The target is a YpoC-like domain-containing protein from Bacillaceae: MNDQSMTASDLLEEWNGMKAQLEDVFRKREQKNAKLLMEKGIALFNQFLNIANDLDVSIGKVISYDELDVKPVNLKERLEFIISRPHLYHSYRQLSELMIELQKLYVKNELIKKSSSRKS

The starting design is a 71-residue minibinder: SDEELDEAIIKFFKKNAKKLSFADLYIYAYMLLKKSKNKKRFVKIAKEVLSPEDRDLVDRALKVVEDEESQ

This is the structural model for those sequences.
């Protein structure tokens, strides 16, 4: 049973739809709706981190951003800014940058995995 | 059982919450709330353990989880 499996492709498609909604709510200055969508975007980014790092989150396991192998630079500080200020358009822009950076790192890491037999 | 799961969730949260950055705390609370059978009880006890400024993170996580479950 695979009820938790969202592919990176599915996740990025969802994020692209949310970006359109976020641009609209920020343009209209709907601060409460912007904050709610940003909370969902932060959750989606963390799901992507789990996918990129092959993590399976359980009750007895605490995930520290500092310990992740595949992550954007300065991730913890950038996320702390975003989580502290989810209502700011700047936070939305930073989250969008994190999504792009993680996508690039994920693709690079997947290529390295596929070429690992070649490096011998 | 559901009661045993919720007690394990609460016990583990109490043990670890003070050691987490607020970013780690936010996503940790979110993940535990998704698994919790009695979310109201978890939030009450979590707030008793947390500093006033960190309590907001649990409320924010609950709102996201409730919105997801209402869809």
């Amino acid at each position: 049973m695979n009820d938790q499996s969202m592919t990176a492709s599915d996740l990025l498609e969802e994020w692209n739809g949310m970006k359109a909604q976020l641009e609209d709510v920020f343009r209209k200055r709907e601060q409460k709706n912007a904050k709610l969508l940003m909370e969902k975007g932060i959750a989606l980014f963390n799901q992507f981190l789990n996918i990129a790092n092959d993590l399976d989150v359980s009750i007895g396991k605490v995930i520290s951003y500092d310990e992740l192998d595949v992550k954007p630079v300065n991730l913890k500080e950038r996320l702390e800014f975003i989580i502290s200020r989810p209502h700011l358009y700047h936070s939305y822009r930073q989250l969008s940058e994190l999504m792009i950076e993680l996508q690039k790192l994920y693709v690079k890491n997947e290529l390295i995995k596929k070429s690992s037999s070649r490096k011998s | 059982s559901d009661e045993e799961l919720d007690e394990a969730i609460i016990k583990f949260f109490k043990k670890n919450a003070k050691k987490l950055s607020f970013a780690d705390l936010y996503i940790y609370a979110y993940m535990l709330l998704k698994k919790s059978k009695n979310k109201k009880r978890f939030v009450k006890i979590a707030k008793e353990v947390l500093s006033p400024e960190d309590r907001d993170l649990v409320d924010r996580a609950l709102k996201v989880v409730e919105d997801e479950e209402s869809q």

The site spans several target helices and a loop. The loop offers hydrophobic Val57, Ile59 and Val62, while the helices mix Ile42, Ala43, Tyr65 and Ile83 with polar Asn46 and charged Glu39, Lys40 and Glu80. The binder lays its second helix across this surface, flanked by its first and fourth.

All structures and binding outcomes here are computed by a structure prediction model, and none comes from an experiment. Each variant is made from and compared with the baseline, the best design so far.

## Variant 1: positions 27 and 60

Two binder replacements come together: isoleucine 27 to aspartate and arginine 60 to asparagine. Ile27 rests against the target's Asn46, while Arg60 forms a salt bridge with Glu39 and a hydrogen bond to the Ile83 backbone.

The pair is predicted to destabilize the complex, and the binder cannot be placed reliably. Short, neutral asparagine cannot keep the salt bridge, and aspartate may be costly to bury.

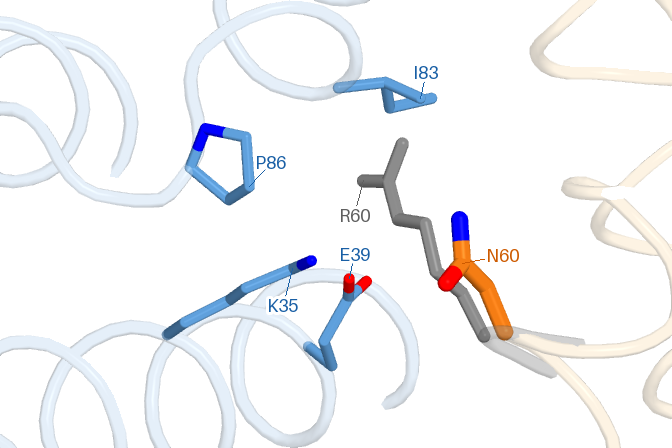
Arginine 60 (gray) to asparagine (orange), overlaid on the baseline pose, with target Lys35, Glu39 and Ile83 (blue). The close-ups each come from a single predicted structure, whose polar contacts are dashed; only those that persist from model to model count as bonds in the text.

## Variant 2: position 30

This variant changes tyrosine 30 to valine, where the binder's ring covers target Ala43.

The replacement is predicted to destabilize the complex. No dependable pose emerges, but valine is plausibly too short to cover the same surface.

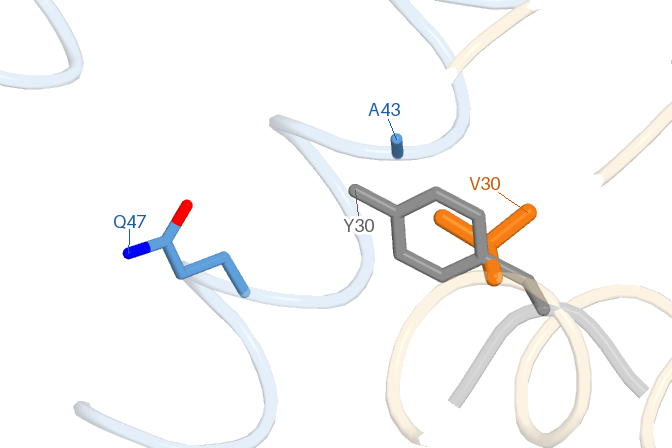
Tyrosine 30 to valine, near target Ala43 and Gln47.

## Variant 3: positions 9 and 27

The replacements are isoleucine 9 to phenylalanine and isoleucine 27 to methionine. These isoleucines touch the target's Ile59 and Asn46, respectively.

The prediction is a less stable complex, with the binder's placement uncertain. Both positions stay hydrophobic, so shape may be the problem, though either could be responsible.

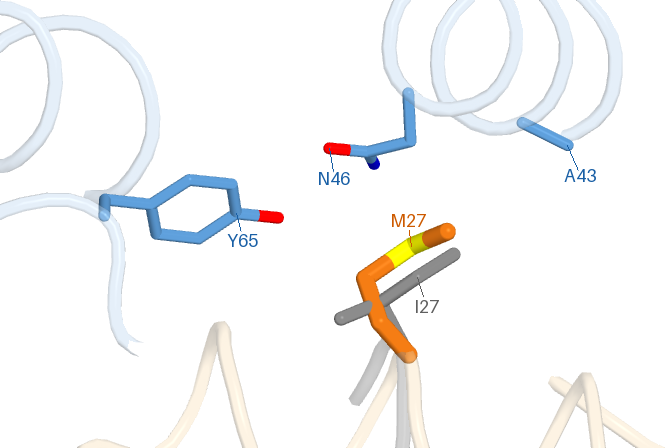
Isoleucine 27 to methionine, overlaid on the baseline pose, with target Ala43, Asn46 and Tyr65.

## Variant 4: position 32

Next comes leucine 32 to tryptophan. Leu32 is one of several binder side chains gathered around target Ile59.

Tryptophan is predicted to destabilize the complex and leaves no clear binding pose. Its double ring may be too bulky for this cluster.

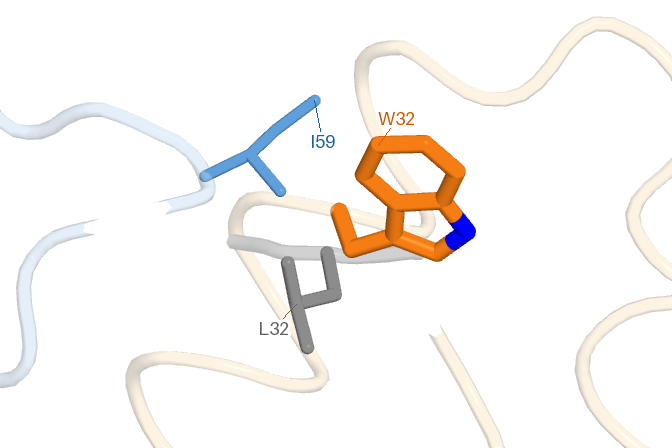
Leucine 32 to tryptophan, overlaid on the baseline pose beside target Ile59.

## Variant 5: positions 12, 22 and 24

This variant combines phenylalanine 12 to alanine, phenylalanine 22 to arginine and aspartate 24 to glutamate. On the target, Phe12 touches Ile59, Gly60 and Val62; Phe22 meets Glu80, Ile83 and Ser84; and Asp24 lies against Tyr65.

Together they are predicted to stabilize the complex greatly, and all three enter the baseline. Glu24 adds a hydrogen bond to the Tyr65 backbone, binder residues 22 and 23 bond to Glu80 through their backbones, and Ala12 only grazes the loop. Removing two rings may let the binder settle closer, but no single replacement can be credited.

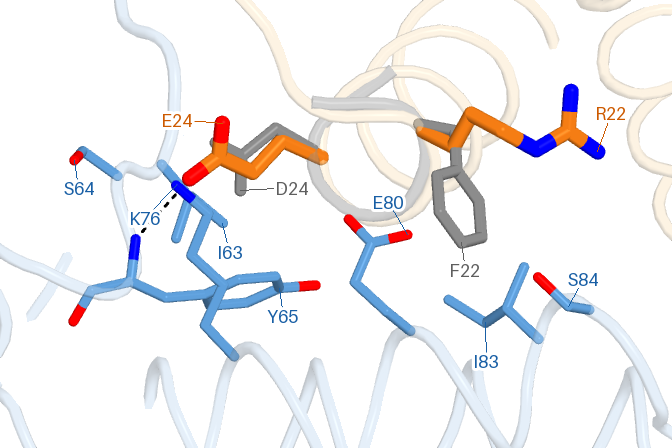
Aspartate 24 to glutamate and phenylalanine 22 to arginine, with target Tyr65, Glu80 and Ile83.

## Variant 6: position 24

Here the replacement is glutamate 24 to valine. Glu24 touches target Tyr65 and bonds to its backbone.

Valine is predicted to destabilize the complex. The binder adopts another pose, with Val24 against target Tyr106, Val107 and Glu110. Valine's side chain cannot hydrogen bond, which suggests that glutamate helps hold the original arrangement.

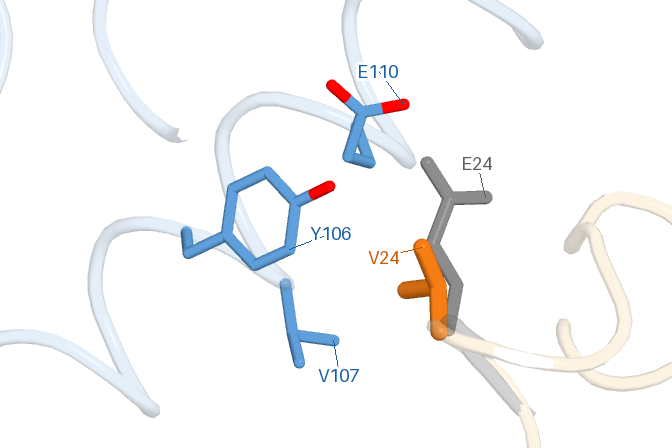
Glutamate 24 to valine, with the baseline binder overlaid on the new pose by target Tyr106, Val107 and Glu110.

## Variant 7: positions 8, 28 and 35

The replacements are alanine 8 to arginine, tyrosine 28 to phenylalanine and lysine 35 to leucine. The binder's Ala8 and Lys35 brush the target loop, where Tyr28 touches Val62 and hydrogen bonds to the Ile59 backbone.

Destabilization is the predicted result. Arg8 now leans on Ile59, Leu35 remains peripheral, and Phe28 keeps the Val62 contact without the hydrogen bond. The missing hydroxyl is a plausible cause, though it is not tested alone.

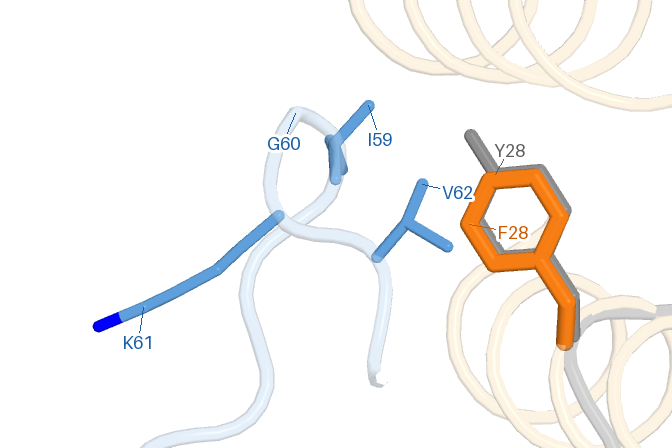
Tyrosine 28 to phenylalanine, beside target Ile59, Gly60 and Val62.

## Variant 8: positions 35 and 57

This variant pairs lysine 35 to arginine with leucine 57 to lysine. The lysine lightly touches target Val57 and Ile59, and the leucine just reaches target Ile83.

The complex is predicted to be far less stable, with no trustworthy pose. Such faint contacts do not explain so large an effect; the leucine may support the binder's own fold.

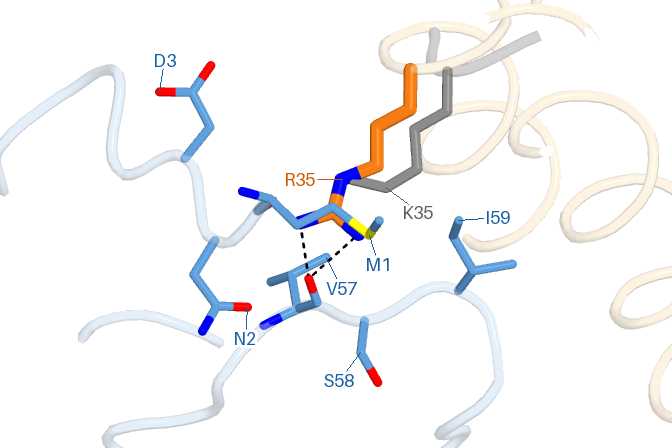
Lysine 35 to arginine, near target Val57, Ser58 and Ile59.

## Variant 9: positions 5 and 27

Now come leucine 5 to isoleucine and isoleucine 27 to tyrosine. Leu5 has no consistent target contact, and Ile27 touches target Asn46.

The pair is predicted to stabilize the complex strongly, and both join the baseline. Ile5 stays out of the interface, while Tyr27 covers the target's Ala43 and Asn46 and hydrogen bonds to Asn50. A ring with a polar tip seems well suited to this partly polar patch.

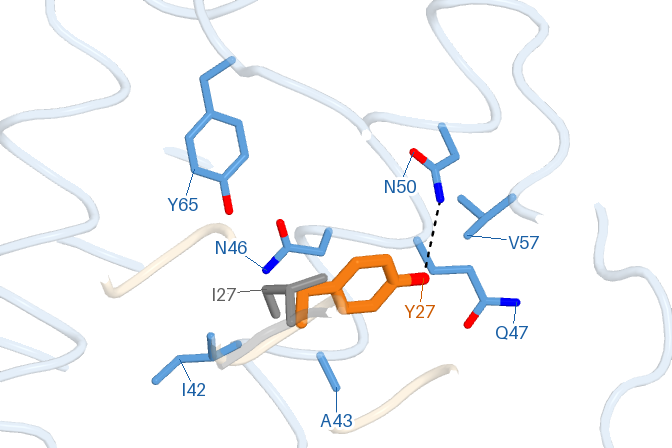
Isoleucine 27 to tyrosine, with target Ala43, Asn46 and Asn50.

## Variant 10: position 27

Changing tyrosine 27 to isoleucine restores the earlier residue while keeping Ile5. Tyr27 contacts target Ala43, Asn46 and Asn50.

This is predicted to destabilize the complex sharply. Ile27 retains only Asn46, although binder Ala23 gains packing against Glu80. Because position 27 changes alone, the comparison points to tyrosine as the source of the previous gain.

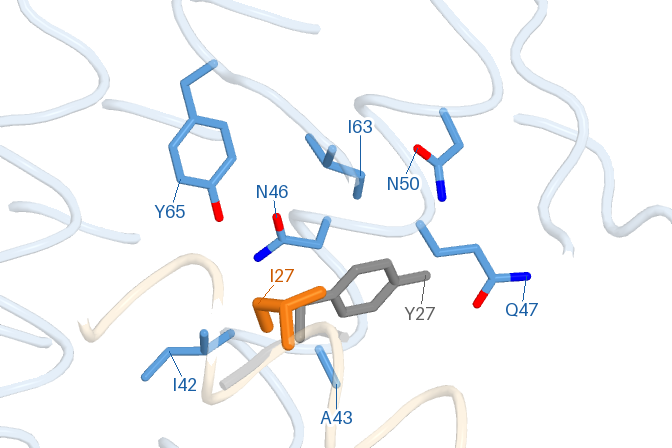
Tyrosine 27 to isoleucine, with target Ala43, Asn46 and Asn50.

## Variant 11: positions 24 and 27

The replacements are glutamate 24 to glutamine and tyrosine 27 to valine. In this baseline, Glu24 sits against target Ser64 and Tyr65, bonding to the latter's backbone, and Tyr27 reaches Ala43, Asn46 and Asn50.

A large loss of stability is predicted. Gln24 keeps the packing but bonds to the backbone of target Ile63 instead, and Val27 touches only Asn46. Losing the tyrosine could account for this, so glutamine's effect is unclear.

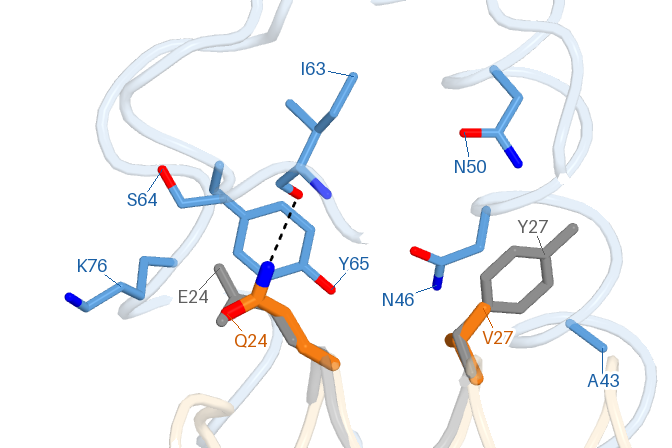
Glutamate 24 to glutamine and tyrosine 27 to valine, with target Asn46, Ile63 and Tyr65.

## Variant 12: positions 28 and 31

This variant takes tyrosine 28 to arginine and methionine 31 to alanine. In the target loop, Tyr28 engages Val62 and the Ile59 backbone, and Met31 rests on Val57.

Predicted stability is about unchanged, so the baseline stays. Arg28 still touches Val62 and bonds to the Ser58 and Ile59 backbones, while binder Tyr30 and Lys35 gain hydrogen bonds to Gln47 and the Val57 backbone. However, Ala31 hardly reaches Val57, and binder Leu32 leaves Ile59. The added polar contacts may offset the lost packing.

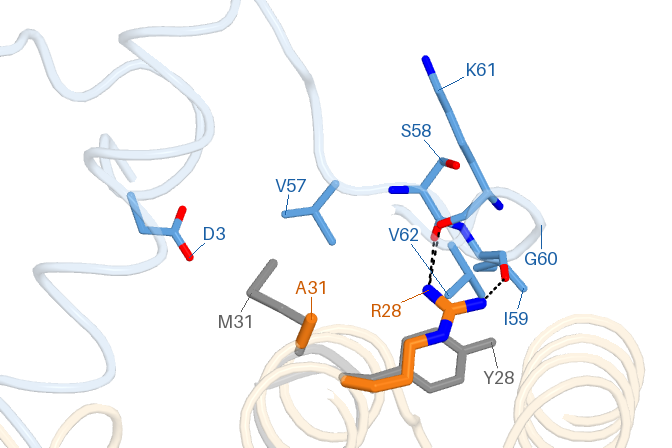
Tyrosine 28 to arginine and methionine 31 to alanine, with target Val57, Ser58, Ile59 and Val62.

## Variant 13: positions 20, 24 and 67

The replacements are leucine 20 to valine, glutamate 24 to aspartate and aspartate 67 to methionine. On the target, Leu20 touches Val62, Glu24 meets Ser64 and Tyr65, and Asp67 touches Leu36 and forms a salt bridge with Lys40.

The trio is predicted to destabilize the complex greatly. Val20 scarcely reaches Val62, and Met67 loses the salt bridge. Asp24 gains bonds to target Ser64 and Lys76, but binder residues 22 and 23 lose their backbone bonds to Glu80. The new bonds apparently cannot cover these losses.

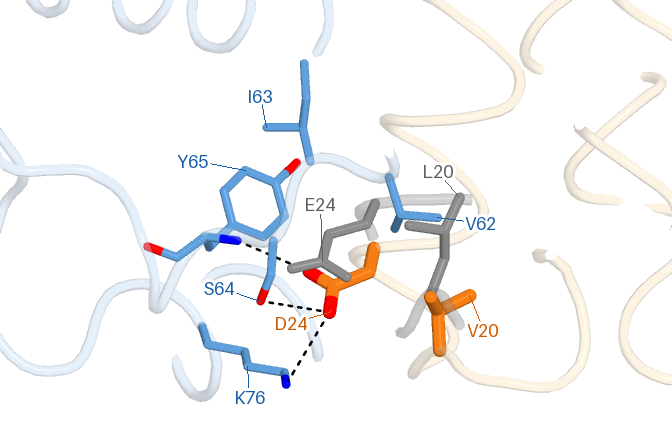
Glutamate 24 to aspartate and leucine 20 to valine, with target Val62, Ser64 and Lys76.

## Variant 14: positions 35, 67 and 68

This variant combines lysine 35 to tryptophan, aspartate 67 to leucine and glutamate 68 to alanine. Binder Lys35 lies on target Ile59, Asp67 pairs with target Lys40, and Glu68 skims that same lysine.

The modelled complex is much less stable. The binder shifts, putting Trp35 against target Gln103, Lys104 and Val107, while Leu67 and Ala68 make no lasting contact. Trading charges for hydrophobic groups may remove an anchor and encourage a competing pose.

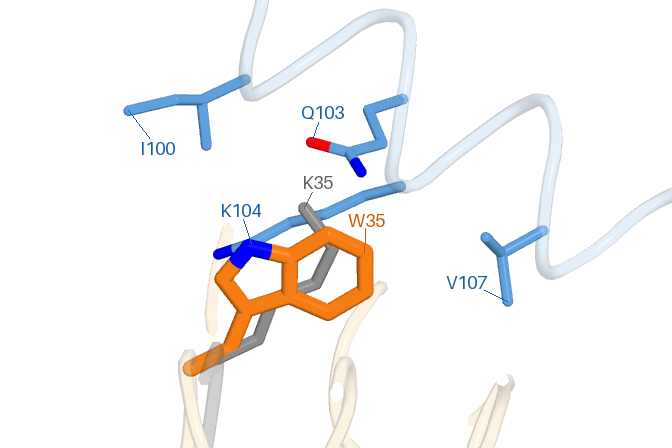
Lysine 35 to tryptophan, with the baseline binder overlaid on the new pose by target Gln103, Lys104 and Val107.

## Variant 15: position 23

The single replacement is alanine 23 to arginine. Ala23 touches target Tyr65 and Leu79, and its backbone hydrogen bonds to Tyr65 and Glu80.

Arginine is predicted to destabilize the complex severely, and the binder finds no convincing position. There is probably no room for a long, charged side chain where the backbone approaches so closely.

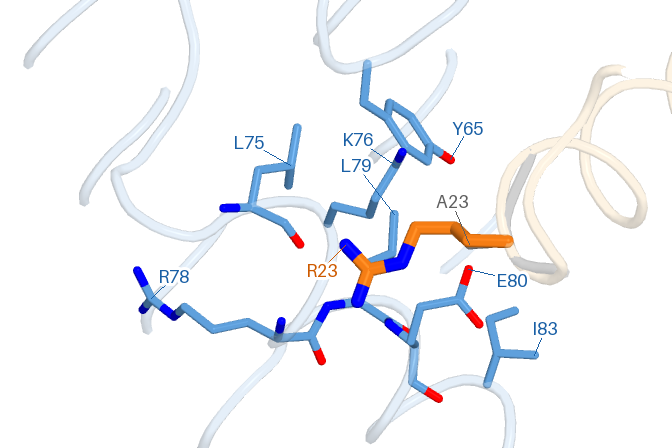
Alanine 23 to arginine, overlaid on the baseline pose, with target Tyr65, Leu79 and Glu80.

## Variant 16: position 26

This variant changes tyrosine 26 to phenylalanine. Tyr26 lies against target Ile42 and Ile83 and hydrogen bonds to Glu39.

The replacement is predicted to stabilize the complex and enters the baseline. Phe26 packs against all three residues without the hydrogen bond. Elsewhere, binder Ala23 gains contact with Ile83, and Asp67 loses packing on Lys40 but keeps the salt bridge. Burying a hydroxyl beside two isoleucines may cost more than its bond returns.

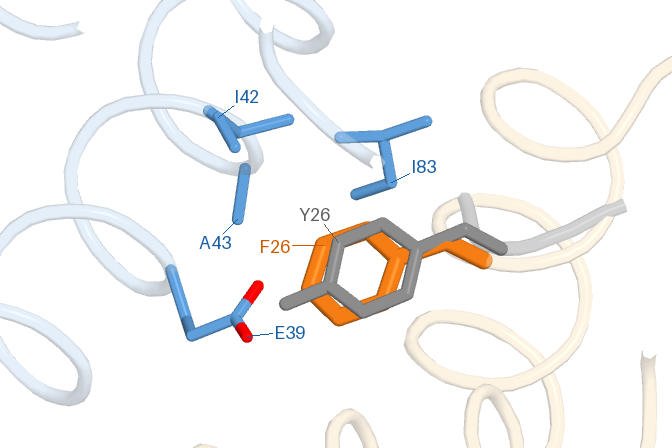
Tyrosine 26 to phenylalanine, with target Glu39, Ile42 and Ile83.

## Variant 17: position 31

Next is methionine 31 to isoleucine, at the binder's contact with target Val57.

The complex is predicted to be about as stable as before, and the baseline keeps methionine. Ile31 also touches Val57, suggesting that either hydrophobic shape serves.

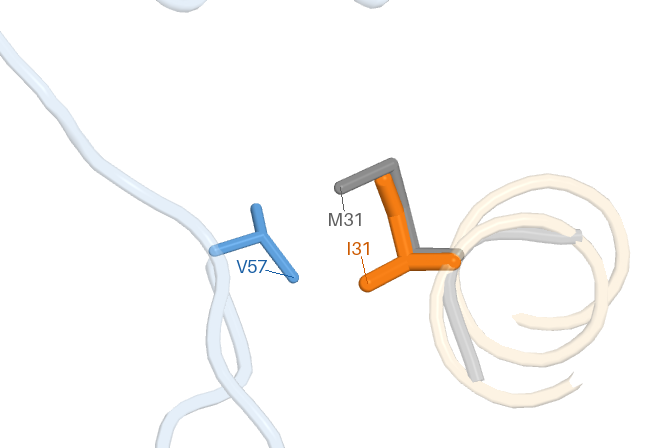
Methionine 31 to isoleucine, beside target Val57.

## Variant 18: positions 8, 20 and 26

The replacements are alanine 8 to serine, leucine 20 to methionine and phenylalanine 26 to valine. On the target, Ala8 grazes Ile59, Leu20 touches Val62, and Phe26 meets Glu39, Ile42 and Ile83.

Together they are predicted to destabilize the complex strongly. Ser8 and Met20 preserve the earlier contacts, but Val26 no longer engages the target consistently. The missing ring is the likeliest cause, though it is not isolated.

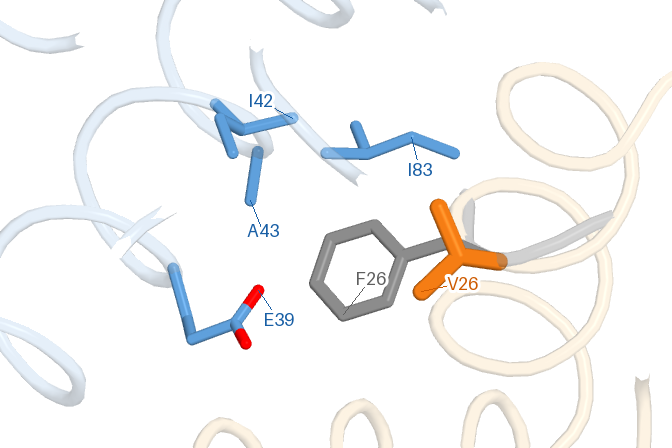
Phenylalanine 26 to valine, with target Glu39, Ile42 and Ile83.

## What this target wants

The best design overall is variant 16: SDEEIDEAIIKAFKKNAKKLSRAELFYYAYMLLKKSKNKKRFVKIAKEVLSPEDRDLVDRALKVVEDEESQ

It carries Ile5, Ala12, Arg22, Glu24, Phe26 and Tyr27, and is predicted to form a far more stable complex than the starting design.

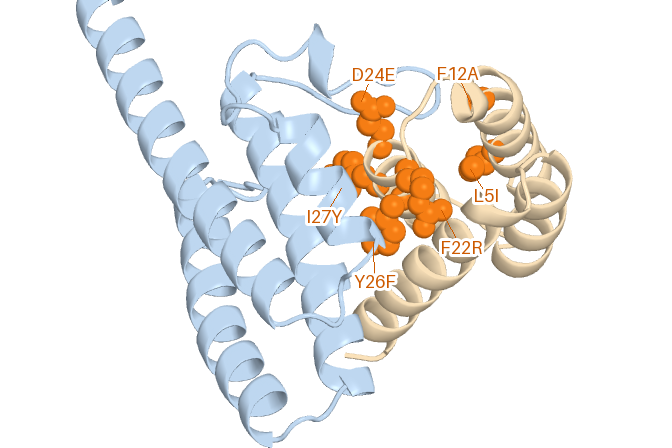
The final complex, with the target pale blue, the binder pale orange and side chains that differ from the start as orange spheres.

The predictions favor an interface built on the binder's second helix, with two neighboring rings giving the clearest evidence. Position 26 prefers phenylalanine against target Ile42 and Ile83. Position 27 prefers tyrosine over target Ala43 and Asn46; its bond to Asn50 is not seen in the final design, so the ring's coverage may matter more. Nearby, position 30 favors tyrosine over valine.

At the start of that helix, the predictions favor a close approach: a small alanine at 23, backbone hydrogen bonds to target Glu80, and glutamate at 24 reaching the Tyr65 backbone. The target loop appears to suit aliphatic side chains at binder positions 9, 20 and 32 and a hydrogen bond donor at 28, while position 31 is more tolerant. Binder Arg60 and Asp67 complement target Glu39 and Lys40, although neither is tested alone.

The predictions argue against bulky replacements at 23 or 32, small side chains in place of the central rings and, less certainly, removing those salt bridges. Extra hydrogen bonds alone do not assure a predicted gain, so a replacement should first fit the surface it covers.